A tryptophan, set in a helix with a second tryptophan close by, is the landmark of this site on a putative oxidoreductase from Bacillota. The site also takes in an exposed strand and several acidic side chains. All structures here are modeled, so every effect on binding is a prediction and not a measurement.

Target sequence: MNQTIKDLLERRSIRKYKSEQISNEELEMILEAGTYAPSSMGKQSAILIAVQDKETIEELERLNASFSPNPKSKPFYGAPTVVLVLGDKNNKNNIKDGSLCMGNMMNAAHSLNIGSCWINRVYETFESEEGKSLLKKWGGWGVYWSWSLYSWLSRL

Starting minibinder: MSWRDLDRVRLRRGEYGALVLELYDENGNILIRIMAPPNKRSERLFEELEEEAERARRERRRR

The predicted pose of the binder on its target:
């Protein structure tokens, strides 16, 4: 069995993470793999955002948890990197395209012995006024992205 | 995350041509990294993001 197939069959969501940050090179390889995901009609409209600032991750985690039955939960499991995928709201296939980007990144991370997990509640988070304010702090986002996908990355 | 930790803004290409925008704190740690495929829409967006981050960095220095 070739290594690509083996990695695809073995990748699992990981929910316990070390606090040690992954290297800049590892993160770049993972993100660049995401940018090569197939896209509808080749538009490649997804934007990938990796957040490594601890304060920002904690704010995102608190906001995500506020939409769960247990607002004191820690839905990011202590991961030191969070990746968002933003889609172009004018692209009808933005969710499909972004999901393929996320899938590519999770498998790329696994091939580097880096754990990942896809997180729910991203829609609620970024439809909220607080979530939108976070995106505006990072840039103008004048084309407005109407959805995002979460994943996080940590050394196993 | 607020811009008050922001010390440096860098726009570059990745090894395989992706657009990369990086924001650093004063210790050289990456705060946030944004990446997109190199298409005209993303190029325009990243230039705007770089300009906005630079403006925020300059405003931080004035406080």
């Amino acid at each position: 069995m070739n290594q690509t197939i083996k990695d695809l069959l073995e990748r699992r969501s990981i929910r316990k993470y070390k606090s040690e940050q992954i290297s800049n090179e590892e993160l770049e390889m993972i993100l660049e793999a995401g940018t090569y995901a197939p896209s509808s009609m080749g538009k490649q409209s997804a934007i990938l955002i990796a957040v490594q600032d601890k304060e920002t991750i904690e704010e995102l985690e608190r906001l995500n948890a506020s939409f769960s039955p247990n607002p004191k939960s820690k839905p990011f499991y202590g991961a030191p990197t969070v990746v968002l995928v933003l889609g172009d709201k004018n692209n009808k296939n933005n969710i499909k395209d972004g999901s393929l980007c996320m899938g590519n990144m999770m498998n790329a991370a696994h091939s580097l012995n880096i754990g990942s997990c896809w997180i729910n509640r991203v829609y609620e988070t970024f439809e909220s006024e607080e979530g939108k304010s976070l995106l505006k702090k990072w840039g103008g986002w004048g084309v407005y992205w109407s959805w995002s996908l979460y994943s996080w990355l940590s050394r196993l | 995350m607020s811009w008050r930790d922001l010390d440096r803004v860098r726009l570059r290409r990745g090894e395989y041509g992706a657009l990369v925008l990086e924001l650093y704190d004063e210790n050289g740690n990456i705060l946030i990294r944004i990446m997109a495929p190199p298409n005209k829409r993303s190029e325009r967006l990243f230039e705007e993001l770089e300009e906005e981050a630079e403006r925020a960095r300059r405003e931080r220095r004035r406080r």

That tryptophan is the target's Trp138, and its neighbor is Trp141. The binder lays its third strand along the target's backbone from Leu48 to Asp53. Each variant is compared with the parent sequence, the best design up to that point, and replacements always refer to the binder.

Trp3Tyr together with Leu31Asn is predicted to diminish binding. In the binder's N-terminal loop, Tyr3 still rests against the target's Lys137 and Trp138 but lacks the hydrogen bond that tryptophan makes to the Lys137 backbone. On the third strand, Asn31 keeps leucine's backbone pairing with the target's Gln52 and Asp53, although asparagine generally suits strands less well. Either replacement could be responsible, and neither is kept.

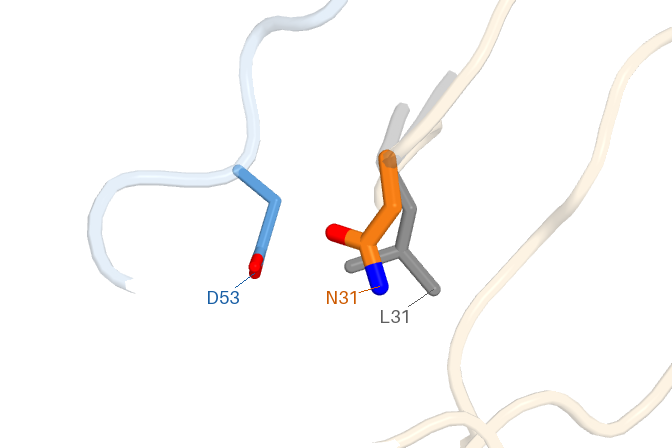
Leu31Asn beside the target's Asp53, with the old side chain in gray, the new one in orange and target residues in blue. Here and below, any dashes link polar atoms that lie close in one sampled model; the description keeps to bonds found in a majority of the models.

Ile32Gly is also predicted to diminish binding. On the binder's third strand, isoleucine nestles among the target's Ile49, Val51 and Trp138, whereas glycine only grazes Ala50. The neighboring binder residue, Leu31, loses its backbone pairing with the target's Gln52 as well. Removing the side chain probably both uncovers a hydrophobic patch and loosens the strand.

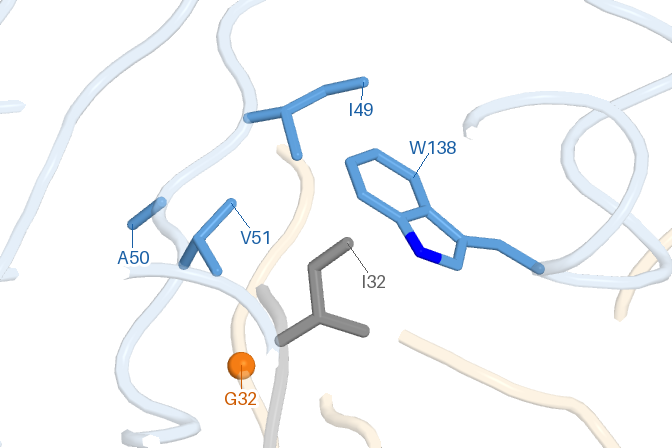
Ile32Gly with the target's Ile49, Ala50, Val51 and Trp138.

With Gly14Phe, predicted binding is sharply diminished. Glycine in the binder's first strand hardly reaches the target's Glu28 and Glu32, while phenylalanine presses against both. The binder's Tyr16 and Ala18 lose their backbone hydrogen bonds to Glu32, and its Trp3 leaves the target's Lys137. A large nonpolar ring is a poor partner for carboxylates and may push the nearby turn out of place.

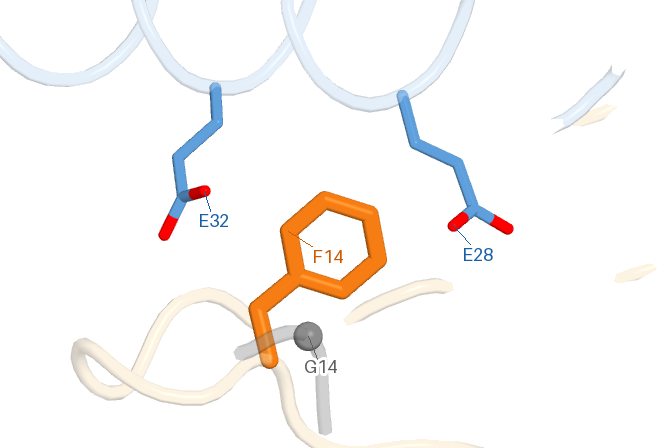
Gly14Phe with the target's Glu28 and Glu32.

Ile34Trp leaves predicted binding about the same. Isoleucine at this third-strand position touches the target's Ile49 and Trp141; tryptophan keeps Ile49 but exchanges Trp141 for Ile47. One hydrophobic contact seems to stand in for another, and the parent sequence retains isoleucine.

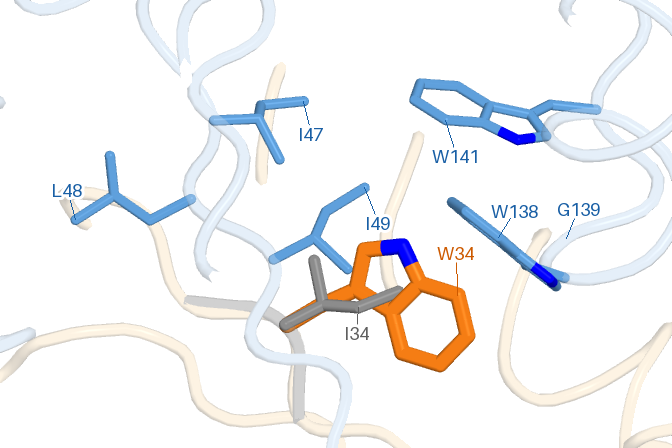
Ile34Trp among the target's Ile47, Leu48, Ile49, Trp138, Gly139 and Trp141.

Ala36Leu, farther along the same strand, is predicted to diminish binding. Alanine only brushes the target's Thr35, Ala46 and Ile47, while leucine makes firm contact with Ile47 and Trp141. Meanwhile, the binder's Ala18 loses its hold on the target's Glu32. The extra bulk may shift the binder's sheet, though the contacts alone do not settle the cause.

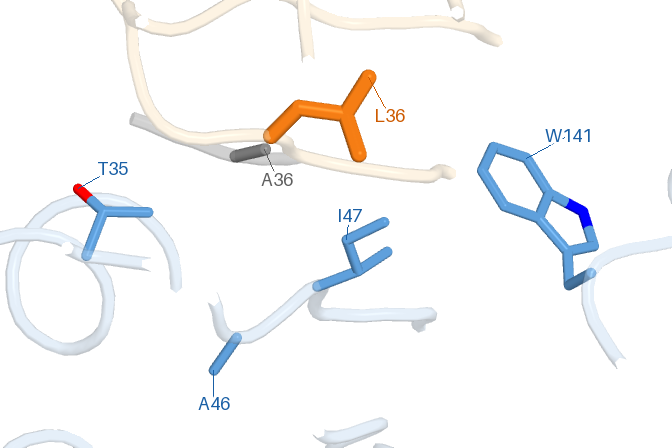
Ala36Leu with the target's Thr35, Ala46, Ile47 and Trp141.

The pair Asp5Lys and Pro37Tyr is predicted to boost binding. In the N-terminal loop, Asp5 sits near the like-charged Asp53 of the target, whereas Lys5 forms salt bridges with Asp53 and Glu55. In the loop after the third strand, proline touches the target's Thr35 and Gln44, and tyrosine lies against Tyr36 and Gln44. Turning repulsion into attraction and adding an aromatic contact are both plausible gains, but this variant cannot separate them. Both replacements enter the parent sequence.

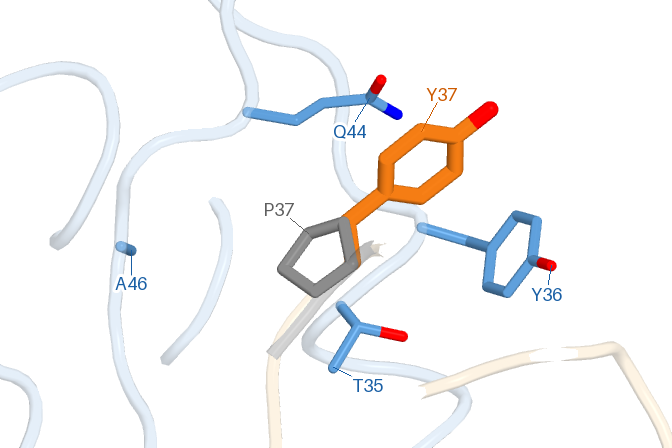
Pro37Tyr with the target's Thr35, Tyr36, Gln44 and Ala46.

Tyr16Phe makes little difference to predicted binding. This binder loop residue hydrogen-bonds to the target's Glu32 and Tyr36 through its backbone, so those bonds survive removal of the hydroxyl. Phenylalanine still leans on Glu32 but no longer on Tyr36, apparently at little cost. Tyrosine stays.

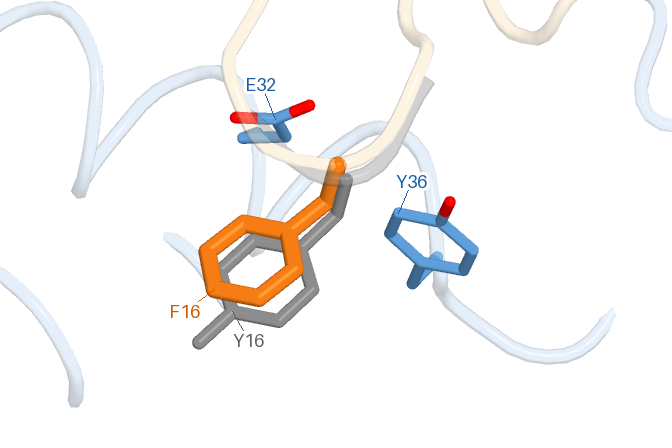
Tyr16Phe with the target's Glu32 and Tyr36.

Gly14Ser is predicted to leave binding essentially unchanged. Unlike glycine, serine sits against the target's Glu28 and hydrogen-bonds to Glu32, but the binder's Gly17 and Ala18 give up their backbone bonds to Glu32. This looks like an even trade, and it is not adopted. Because Ala18 loses its bond with serine too, that loss cannot by itself explain the phenylalanine result, which more likely reflects the ring's size and nonpolar character.

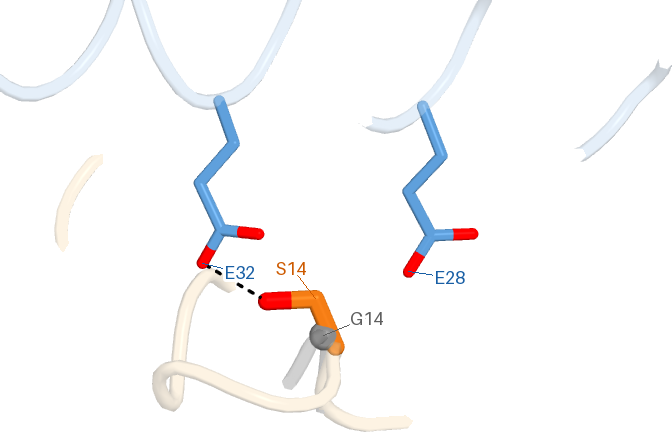
Gly14Ser with the target's Glu28 and Glu32.

Ser2Trp is predicted to boost binding. Serine, near the binder's N-terminus, makes only glancing contact with the target's Thr56 and Trp138. Tryptophan spans Asp53, Thr56, Lys137 and Trp138, and its backbone hydrogen-bonds to Asp53 and Thr56. The binder's Met1 also gains contacts with the target's Glu55 and Glu59, while its Trp3 gives up Trp138 and the bond to the Lys137 backbone. The broad indole ring probably anchors the loop well enough to outweigh those losses, and Trp2 joins the parent sequence.

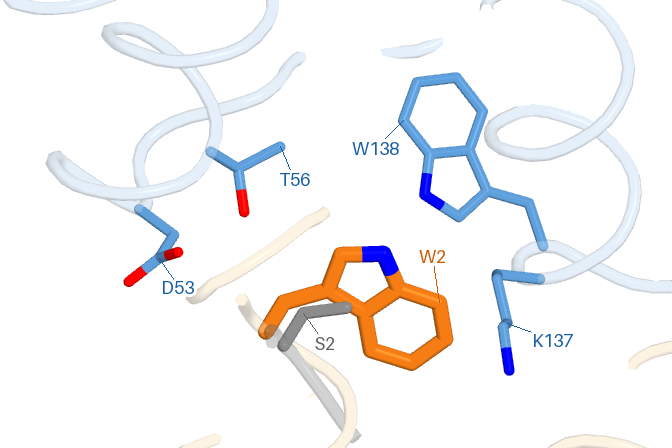
Ser2Trp with the target's Asp53, Thr56, Lys137 and Trp138.

Predicted binding is diminished by Lys5Glu. The lysine's salt bridges to the target's Asp53 and Glu55 disappear, glutamate finds no lasting partner, and the binder's Trp2 slips off the target's Thr56. Because only position 5 changes, this variant gives direct support for a positive charge over a negative one facing the acidic patch. Lysine remains.

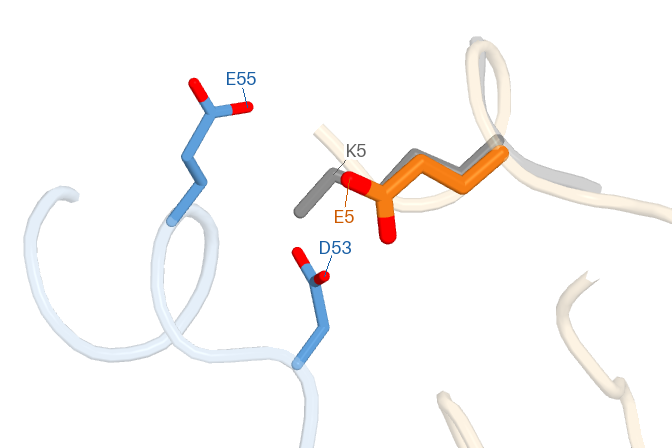
Lys5Glu with the target's Asp53 and Glu55.

Ala18Ser has no appreciable effect on predicted binding. On the binder's second strand, serine keeps alanine's contact and backbone bond with the target's Glu32 and adds side-chain hydrogen bonds to Glu32 and Thr35. Elsewhere, the binder's Arg4 loses a salt bridge to the target's Glu55. The new bonds may do little more than replace bonds to water, and alanine is retained.

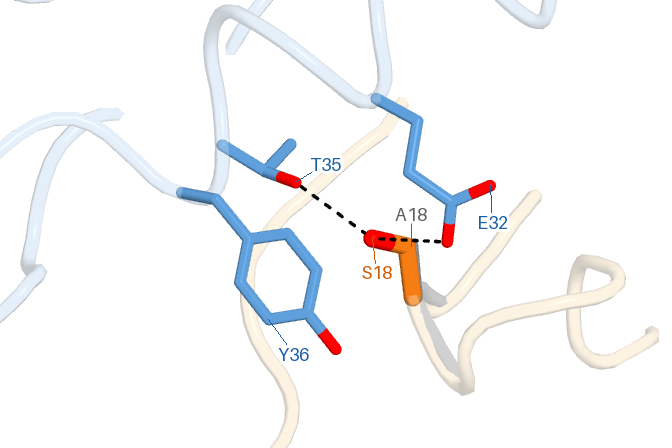
Ala18Ser with the target's Glu32, Thr35 and Tyr36.

Combining Tyr37Phe with Asn39Ser holds predicted binding roughly level. Both lie in the loop after the binder's third strand. Phenylalanine preserves tyrosine's contacts with the target's Tyr36 and Gln44 and adds Thr35, while serine drops asparagine's hydrogen bond to the backbone of the target's Lys43. Unless the effects cancel, neither the tyrosine hydroxyl nor that bond matters much. The parent sequence is unchanged.

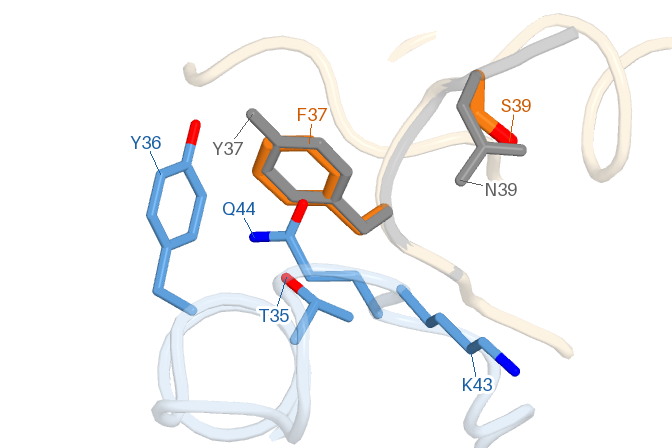
Tyr37Phe and Asn39Ser with the target's Thr35, Tyr36, Lys43 and Gln44.

Ile30Met with Arg41Lys is likewise predicted to be about neutral for binding. In the loop before the third strand, isoleucine and methionine both merely skim the target around Asn24 and Gln52. On the binder's helix, lysine preserves arginine's salt bridge to the target's Asp88 but loses its hydrogen bond and contact with Tyr144. The shared positive charge may be sufficient here. Neither replacement is carried forward.

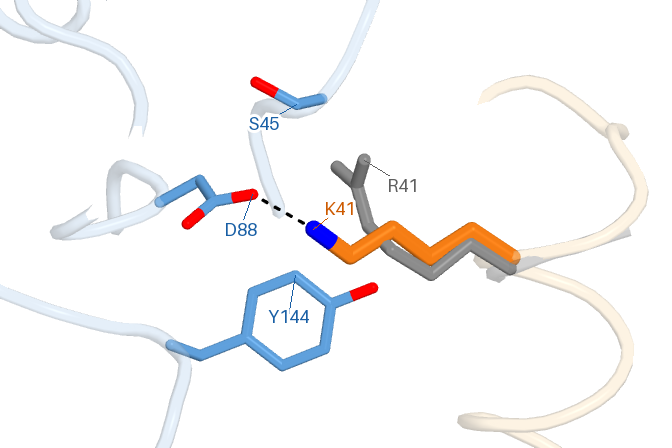
Arg41Lys with the target's Ser45, Asp88 and Tyr144.

Gly14Ser, now in a parent sequence containing Trp2, again leaves predicted binding much as it is. Serine gains a hydrogen bond to the target's Glu32 that glycine cannot make, while the binder's Ala18 loses its bond and contact with that glutamate. The two positions seem to compete for one partner, and glycine stays.

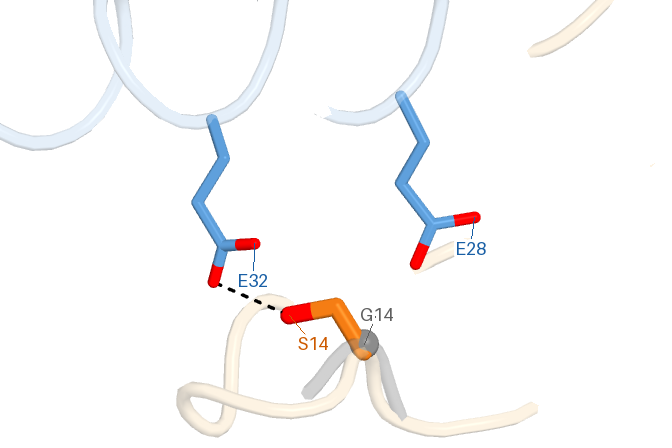
Gly14Ser in the Trp2-containing binder, with the target's Glu28 and Glu32.

Glu15Pro plus Met35Trp is predicted to diminish binding. In the turn after the first strand, proline settles against the target's Glu32, which glutamate scarcely reaches. On the third strand, tryptophan keeps methionine's contacts with the target's Glu28, Leu31 and Glu32 and its backbone pairing with Leu48. Farther off, the binder's Arg41 loses the target's Tyr144. The local contacts offer no clear explanation: proline could strain the turn, or the rigid indole could fit less well than methionine. Both replacements are dropped.

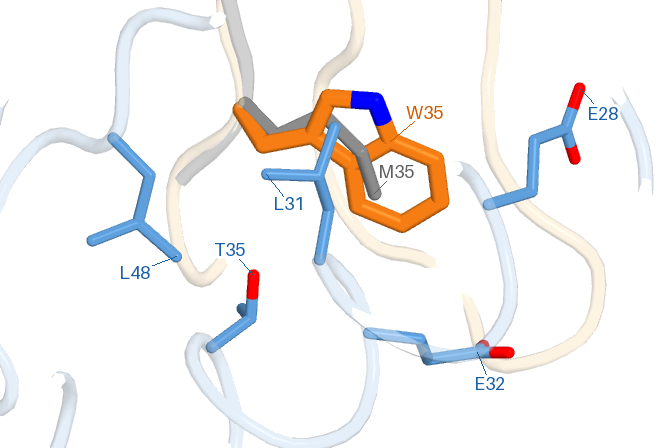
Met35Trp with the target's Glu28, Leu31, Glu32, Thr35 and Leu48.

Arg33Met is predicted to boost binding. Arginine on the binder's third strand touches the target's Leu31 and hydrogen-bonds to the backbone of Asn24. Methionine gives up that bond but lies against both Leu27 and Leu31, with the backbone pairing to Ala50 intact. The binder's Ile30 also gains contact with the target's Asn24, and its Met35 with Thr35. An uncharged, flexible side chain probably suits the leucine surface better than a partly buried charge, and the replacement is kept.

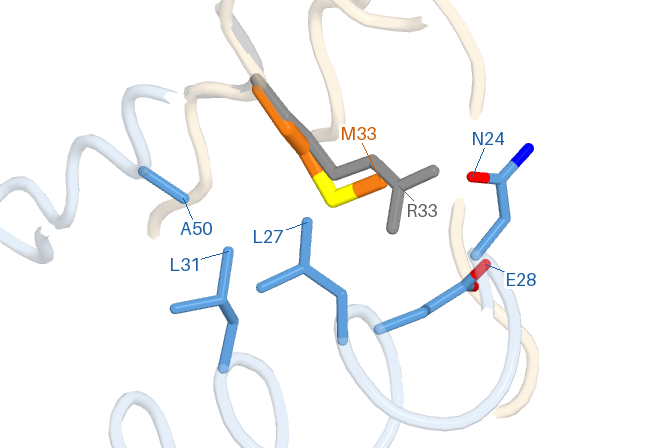
Arg33Met with the target's Asn24, Leu27, Glu28, Leu31 and Ala50.

The best design overall carries Ser2Trp, Asp5Lys, Arg33Met and Pro37Tyr. It is predicted to bind far better than the starting minibinder, and its interface is modeled with confidence.

Final sequence: MWWRKLDRVRLRRGEYGALVLELYDENGNILIMIMAYPNKRSERLFEELEEEAERARRERRRR

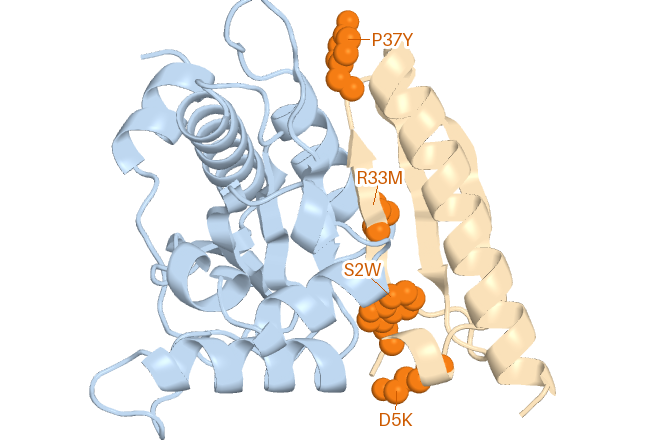
The final complex, with the target in pale blue, the binder in pale orange and side chains that differ from the start as orange spheres.

For this target, the predictions favor a binder strand that pairs with the target's backbone at Leu48, Ala50, Gln52 and Asp53 and presents hydrophobic side chains on both faces. On the binder, that means isoleucine at position 32 against the target's Trp138, methionine at 33 against Leu27 and Leu31, and isoleucine or tryptophan at 34 against Ile49, with methionine retained at 35. In the N-terminal loop, they favor tryptophan at position 2, reaching the target's Lys137 and Trp138, and lysine at 5, facing Asp53 and Glu55. Either tyrosine or phenylalanine appears to serve at binder position 37 beside the target's Tyr36, and either arginine or lysine at 41 opposite Asp88.

The predictions disfavor an acidic side chain at binder position 5, glycine at 32, leucine in place of the small alanine at 36 and, most strongly, a bulky nonpolar ring at 14. Around the target's Glu32, they favor keeping binder positions 14 and 18 small, with no evident gain from extra side-chain hydrogen bonds.